A minibinder against a Vibrio Hpt domain

The binder covers a largely helical face of an Hpt domain-containing protein from Vibrio. This surface has a hydrophobic patch of methionine, phenylalanine and leucines, bordered by acidic side chains, and a neighbouring stretch that displays histidine, tyrosine and asparagine. The binder has 64 residues and meets it mainly with its second and third helices.

Target sequence: MIDIAQLEEMFEGDKELIQALFMAYLDDNSQAESKVQENVTNKNFEQLFFISHTLYGTLFNLCEFDITPNLKQLEEAARDGELSSTEDLTKVLTELPKIEQQMQAYIS

Starting binder: DEEVTEEEVEEFERELEELAAEEEPSSAAYQRYASFLIWLFRLRGRPSLRRRFYRVLRRNFLAQ

All structures and binding changes here are computed predictions, not experimental observations. Substitutions are always in the binder. Each design is made from, and compared with, the working design, meaning the best so far, which is initially the starting binder.

The first design is Leu43→Glu, in the second helix, where the leucine only grazes the target's Leu17 and Ala20. The result is a large predicted loss. No reliable binding pose emerges, so there are no new contacts to read. A carboxylate beside these nonpolar residues would probably give up water with nothing to compensate.

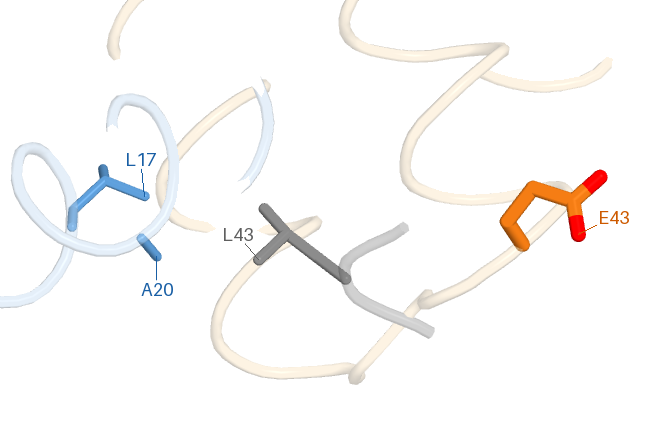
Leu43→Glu laid onto the earlier pose near the target's Leu17 and Ala20, with the old side chain gray, the new one orange and target residues blue. The close-ups each come from a single predicted structure, whose polar contacts are dashed; only those that persist from model to model count as bonds in the text.

Leu43→Pro + Leu49→Glu changes the same leucine and another, in the third helix, that rests against the target's Glu16 and Leu17. This design is predicted to bind far worse, and its placement on the target is uncertain. Proline could disrupt the second helix, while glutamate would bring negative charge toward the target's Glu16; either might be enough.

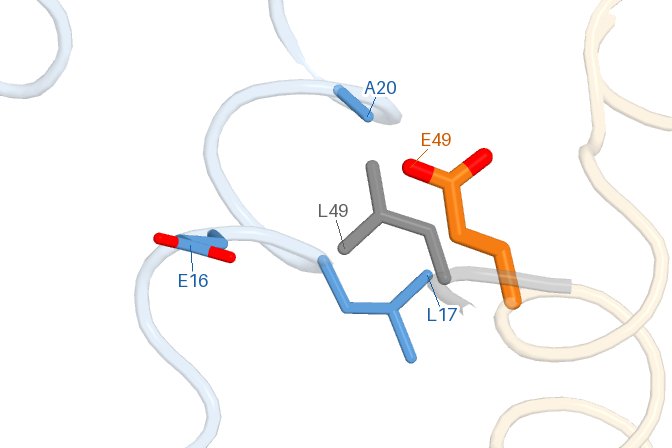
Leu49→Glu with the target's Glu16, Leu17 and Ala20.

Leu49→Asp + Phe61→Ile pairs that third-helix leucine with a phenylalanine that lies against the target's Met10. It is a far poorer predicted binder, with no dependable pose. Aspartate seems ill suited to covering a leucine beside an acidic residue, but its effect cannot be separated from that of the isoleucine.

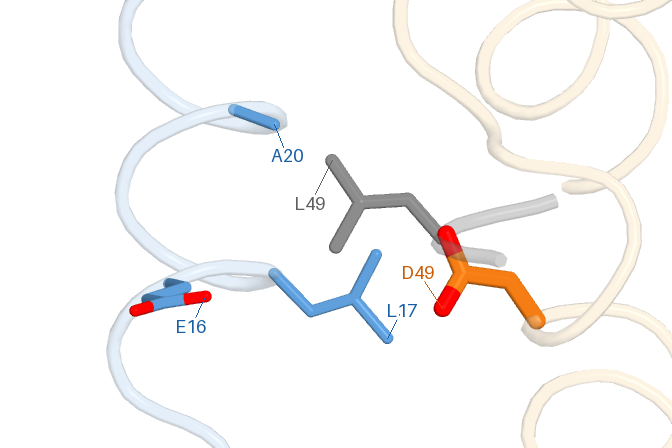
Leu49→Asp with the target's Glu16, Leu17 and Ala20.

In Ile38→Arg + Arg59→Gln, the isoleucine is in the second helix, just brushing the target's Asp28, and the third-helix arginine packs and forms a salt bridge with the target's Glu12. Predicted binding is about unchanged, and the working design stays. Arg38 makes no salt bridge with the target's Asp28, and Gln59 hardly reaches its Glu12. The lost ion pair may be worth little, although the two effects could also cancel.

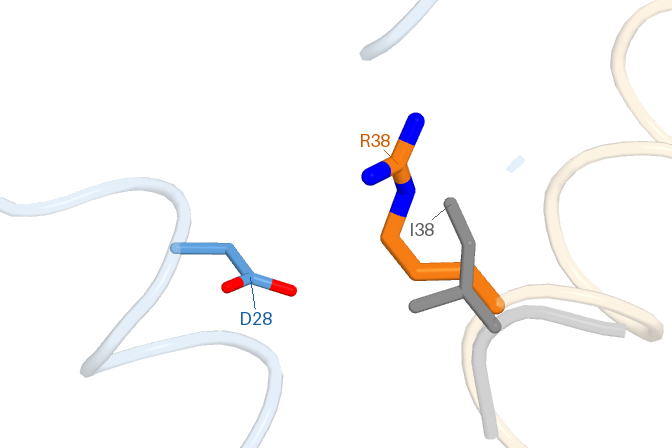
Ile38→Arg beside the target's Asp28.

Gln31→Glu alters a second-helix residue that leans on the target's His53. The substitution is expected to hurt. Glu31 hydrogen-bonds to that histidine, packs against it and the target's Tyr56, and forms a salt bridge with its Lys72. However, it also sits near the target's Glu75, and binder Arg32 loses packing on the target's Phe60 and Asn61, along with a backbone hydrogen bond. Repulsion and this loosening probably outweigh the new bonds.

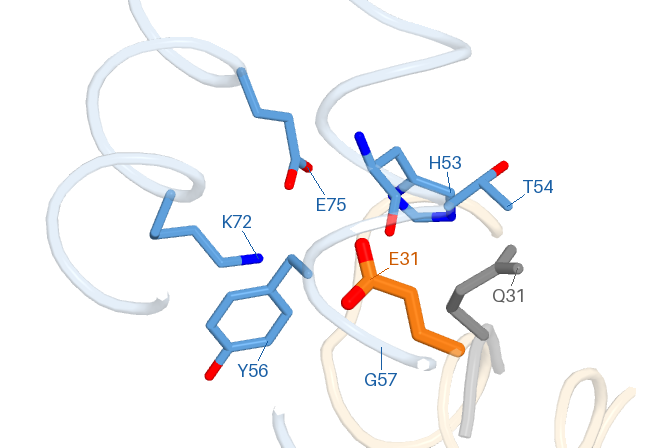
Gln31→Glu among the target's His53, Tyr56, Lys72 and Glu75.

Leu49→Ala + Phe61→Ile revisits the residues covering the target's Glu16 and Leu17, and its Met10, respectively. A large predicted loss follows, with no trustworthy pose. Alanine adds no charge, so lost hydrophobic packing is a plausible cause, though the isoleucine again prevents assigning it to position 49.

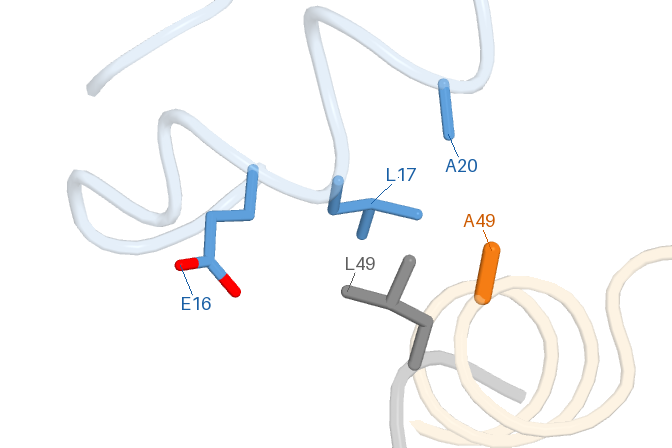
Leu49→Ala with the target's Glu16, Leu17 and Ala20.

Leu49→Phe changes only the leucine against the target's Glu16 and Leu17. It is predicted to bind far worse, and no convincing complex forms. Since phenylalanine is also hydrophobic, the site seems to need leucine's size and shape, which would fit the glutamate, aspartate and alanine designs too.

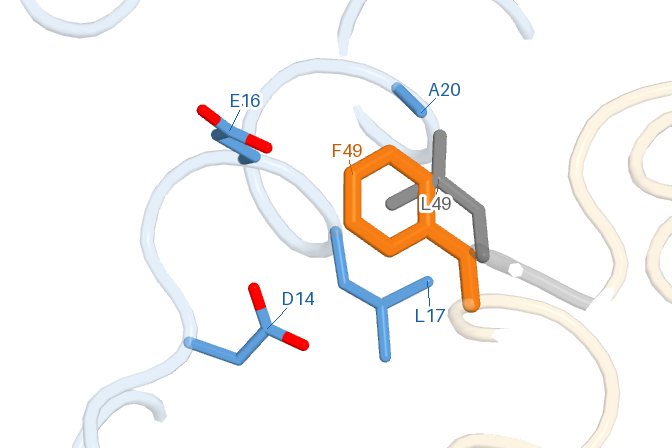
Leu49→Phe near the target's Asp14, Glu16, Leu17 and Ala20.

Ile38→Val removes one methylene from the side chain that brushes the target's Asp28. This is a predicted gain, and it becomes the working design. Valine touches the aspartate just as lightly, so the contacts do not explain the improvement.

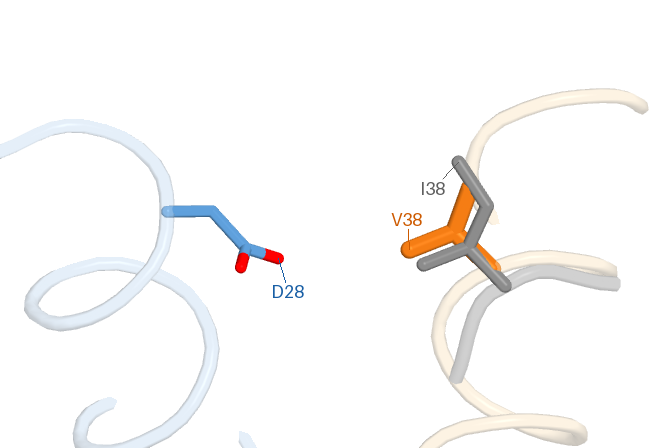
Ile38→Val beside the target's Asp28.

Leu16→Ile + Phe53→Leu combines a first-helix position that has no consistent target contact with a third-helix ring lying on the target's Phe11, Leu17 and Leu21. The design is a better predicted binder, and both substitutions are carried forward. Ile16 stays out of the interface, and Leu53 packs only on the target's Leu17. Binder Trp39 gains the target's Phe11 and loses its Thr58. The smaller leucine may let the tryptophan settle differently, but neither substitution is tested alone.

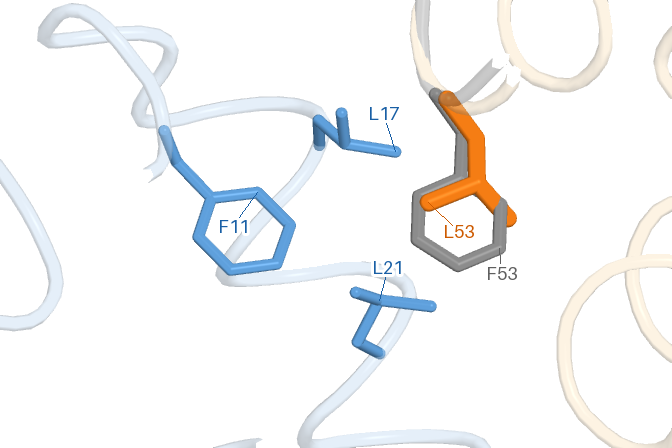
Phe53→Leu with the target's Phe11, Leu17 and Leu21.

Arg32→Glu reverses the charge of a second-helix residue that packs along the target's Phe60 and Asn61 and hydrogen-bonds to the asparagine, including through backbone. The outcome is a predicted loss. Glu32 scarcely touches the asparagine. Binder Trp39 and Phe61 also leave the target's Phe11, and binder Asn60 loses a hydrogen bond to its Glu12. Arginine's long reach and hydrogen-bond donors probably help secure this side of the interface.

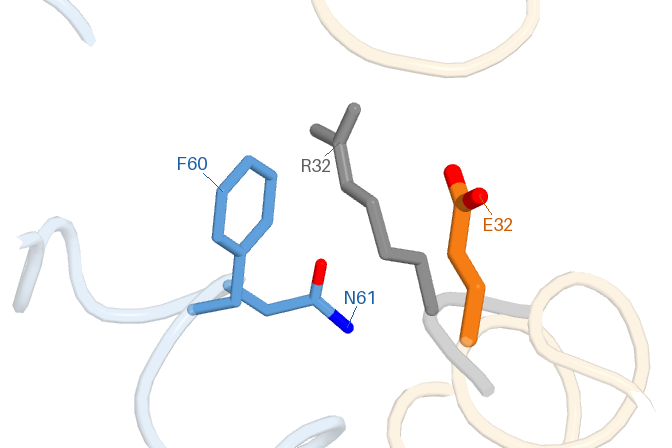
Arg32→Glu with the target's Phe60 and Asn61.

Trp39→Leu + Arg42→Leu changes neighbouring turns of the second helix. The tryptophan contacts the target's Phe11, Leu21, Asn61 and Leu62; the arginine rests on its Ala24 and forms salt bridges with its Asp27 and Asp28. The pair is expected to hurt badly. Leu39 retains only the target's Asn61, and Leu42 touches its Ala24 and Thr58. The binder shifts, with its Arg44 now pairing with the target's Asp28 and its Gln31 leaving His53. Losing the central ring and the original salt bridges together likely dislodges the helix.

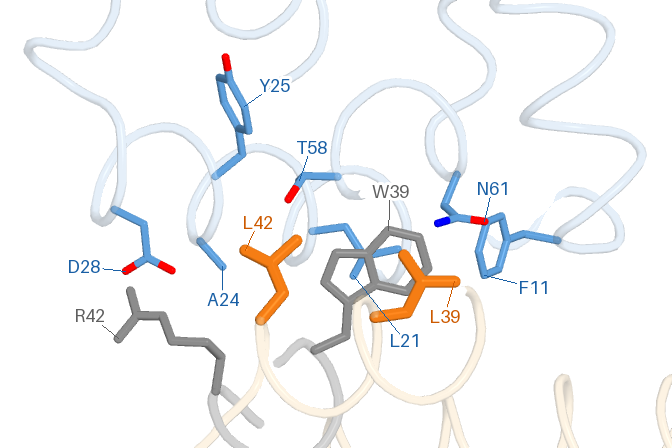
Trp39→Leu + Arg42→Leu with the target's Phe11, Leu21, Ala24, Asp28, Thr58 and Asn61.

Ala63→Ile is in the binder's C-terminal loop, where the alanine makes no lasting target contact. The design is predicted to bind worse. Isoleucine makes none either, but binder Asn60 loses its hydrogen bond to the target's Glu12, and binder Phe61 its packing on the target's Phe11. The bulkier residue may disturb the end of the third helix indirectly.

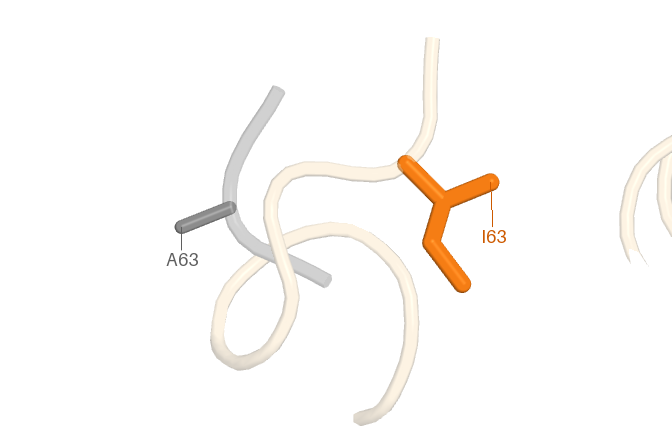
Ala63→Ile, with the old binder laid onto the new pose and no target residue close enough to be drawn.

Tyr30→His + Gln31→Ala lies early in the second helix. The tyrosine skims the target's His53, while the glutamine packs on it and hydrogen-bonds to both it and the target's Glu75. The pair gives a predicted gain and joins the working design. His30 and Ala31 both pack against the target's His53 and hydrogen-bond to it, the alanine through backbone. Binder Ser35 gains packing on the target's Thr58, although binder Trp39 and Phe61 lose its Phe11 and binder Asn60 its bond to Glu12. Smaller side chains may seat the helix closer, but the credit belongs to the pair.

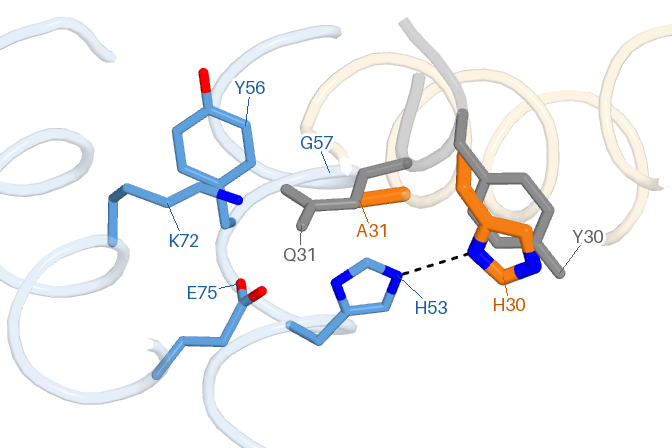
Tyr30→His + Gln31→Ala around the target's His53, Tyr56, Lys72 and Glu75.

Arg32→Phe + Leu43→Tyr replaces the arginine on the target's Phe60 and Asn61 and the leucine lightly touching its Leu17, Ala20 and Leu21. This is a far poorer predicted binder. Phe32 keeps the packing but none of the hydrogen bonds. Tyr43 presses on the target's Ala20 and Leu21 and hydrogen-bonds to the alanine's backbone, while binder Ser35 comes away from the target's Thr58. The missing arginine bonds, a tyrosine wedging the helix outward, or both could be responsible.

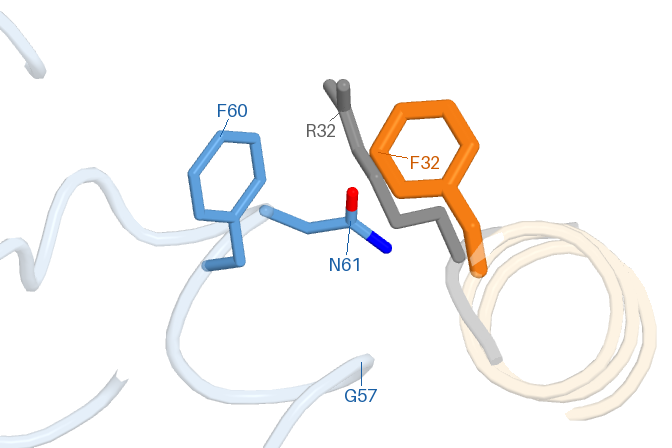
Arg32→Phe with the target's Gly57, Phe60 and Asn61.

Ala28→Asp changes a second-helix residue that sits against the target's Tyr56. Predicted binding stays about level, and the substitution is not kept. Asp28 preserves the packing, hydrogen-bonds to the tyrosine and forms a salt bridge with the target's Lys72, but binder Ala31 loses its backbone hydrogen bond to the target's His53. That loss and the cost of desolvating a charge may offset the new bonds.

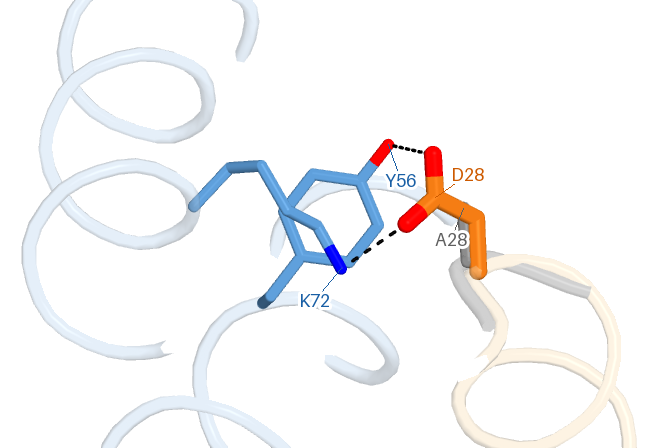
Ala28→Asp with the target's Tyr56 and Lys72.

Phe36→Trp + Trp39→Phe swaps two second-helix rings, the first touching the target's Asn61 and the second its Leu21, Asn61 and Leu62. There is no clear predicted change, so the working design stands. Trp36 reaches the target's Phe11 and hydrogen-bonds to its Asn61, while Phe39 covers its Leu21, Ala24, Thr58 and Leu62. Binder Leu53 gains the target's Phe11, but binder Asn60 leaves its Met10 and Ala31 loses the bond to its His53. The rings appear able to share the patch in either order.

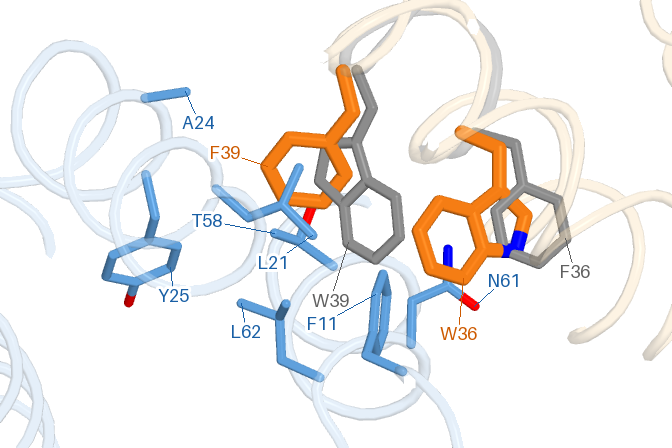
Phe36→Trp + Trp39→Phe with the target's Phe11, Leu21, Ala24, Thr58, Asn61 and Leu62.

Arg42→Lys concerns the residue that lies over the target's Ala24 and pairs with its Asp27 and Asp28. It is expected neither to help nor to hurt, and arginine is retained. Lysine reproduces the packing and salt bridges, suggesting that a long, positively charged side chain is sufficient here.

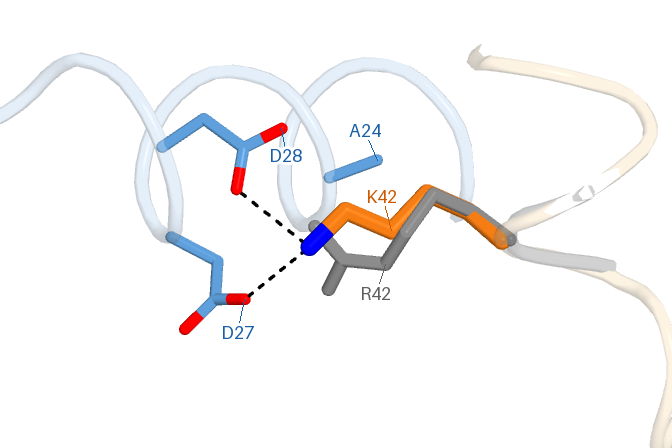
Arg42→Lys with the target's Ala24, Asp27 and Asp28.

Leu43→Asp changes the leucine at the edge of the target's Leu17, Ala20 and Leu21. The predicted loss is large. Aspartate finds no stable contact, and the binder moves: its Leu40 lands on the target's Ala24 and Asp28, while its Pro25 and Ser26 lose contacts with the target's His53, Phe49 and Lys72. As with glutamate, charge seems unwelcome here. Leucine may also support the binder's own fold, which would explain its importance despite such light contact.

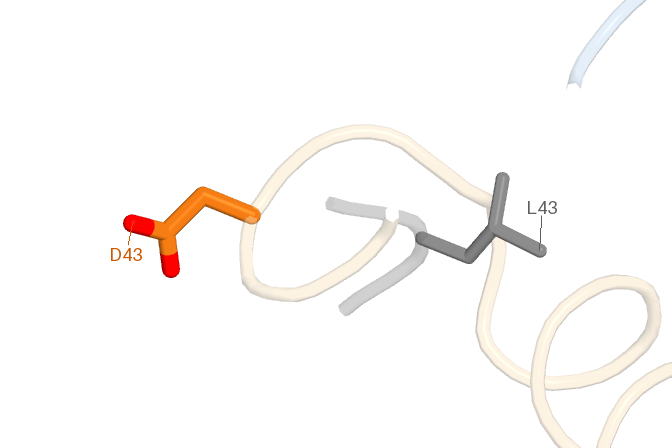
Leu43→Asp, with the old binder laid onto the new pose and no target residue close enough to be drawn.

The best design overall carries Leu16→Ile + Tyr30→His + Gln31→Ala + Ile38→Val + Phe53→Leu. It is predicted to bind far better than the starting binder, with a confidently modelled interface.

Final binder: DEEVTEEEVEEFEREIEELAAEEEPSSAAHARYASFLVWLFRLRGRPSLRRRLYRVLRRNFLAQ

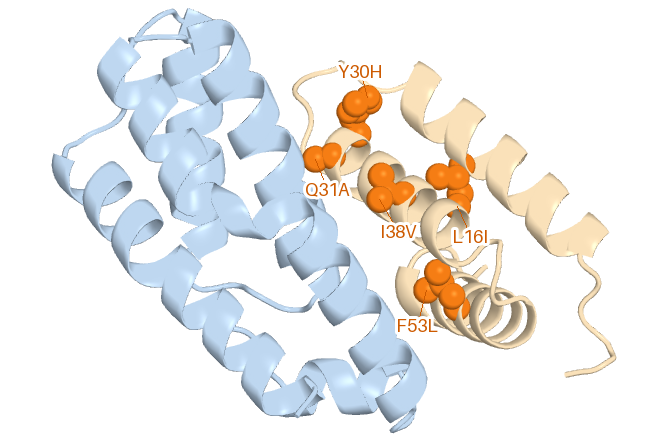
The final complex, with the target pale blue, the binder pale orange and side chains that differ from the start as orange spheres.

On this target, the predictions favor well-fitted hydrophobic cover of the patch around Phe11, Leu17, Leu21 and Leu62. Binder positions 43 and 49 do best as leucine, and leucine at 53 is favored in combination with Ile16. Positions 36 and 39 suit aromatic rings, with phenylalanine and tryptophan in either order.

Around that patch, the predictions favor arginine at binder position 32 against the target's Phe60 and Asn61, and arginine or lysine at 42 facing its Asp27 and Asp28. Binder His30 and Ala31 together suit the target's His53, and valine is preferred at 38 for reasons that remain unclear. Binder Arg46 and Arg52 pair with the target's acidic edge at Asp14 and Glu16, but are never varied.

The changes to avoid, by these predictions, are acidic residues at binder positions 31, 32 and 43, phenylalanine at 49, isoleucine at 63, and leucines at 39 and 42 together. Acidic or small residues at 49 are also suspect, though seen only alongside other substitutions. An added salt bridge at the rim brings no predicted gain in these designs when it comes at the expense of neighbouring contacts.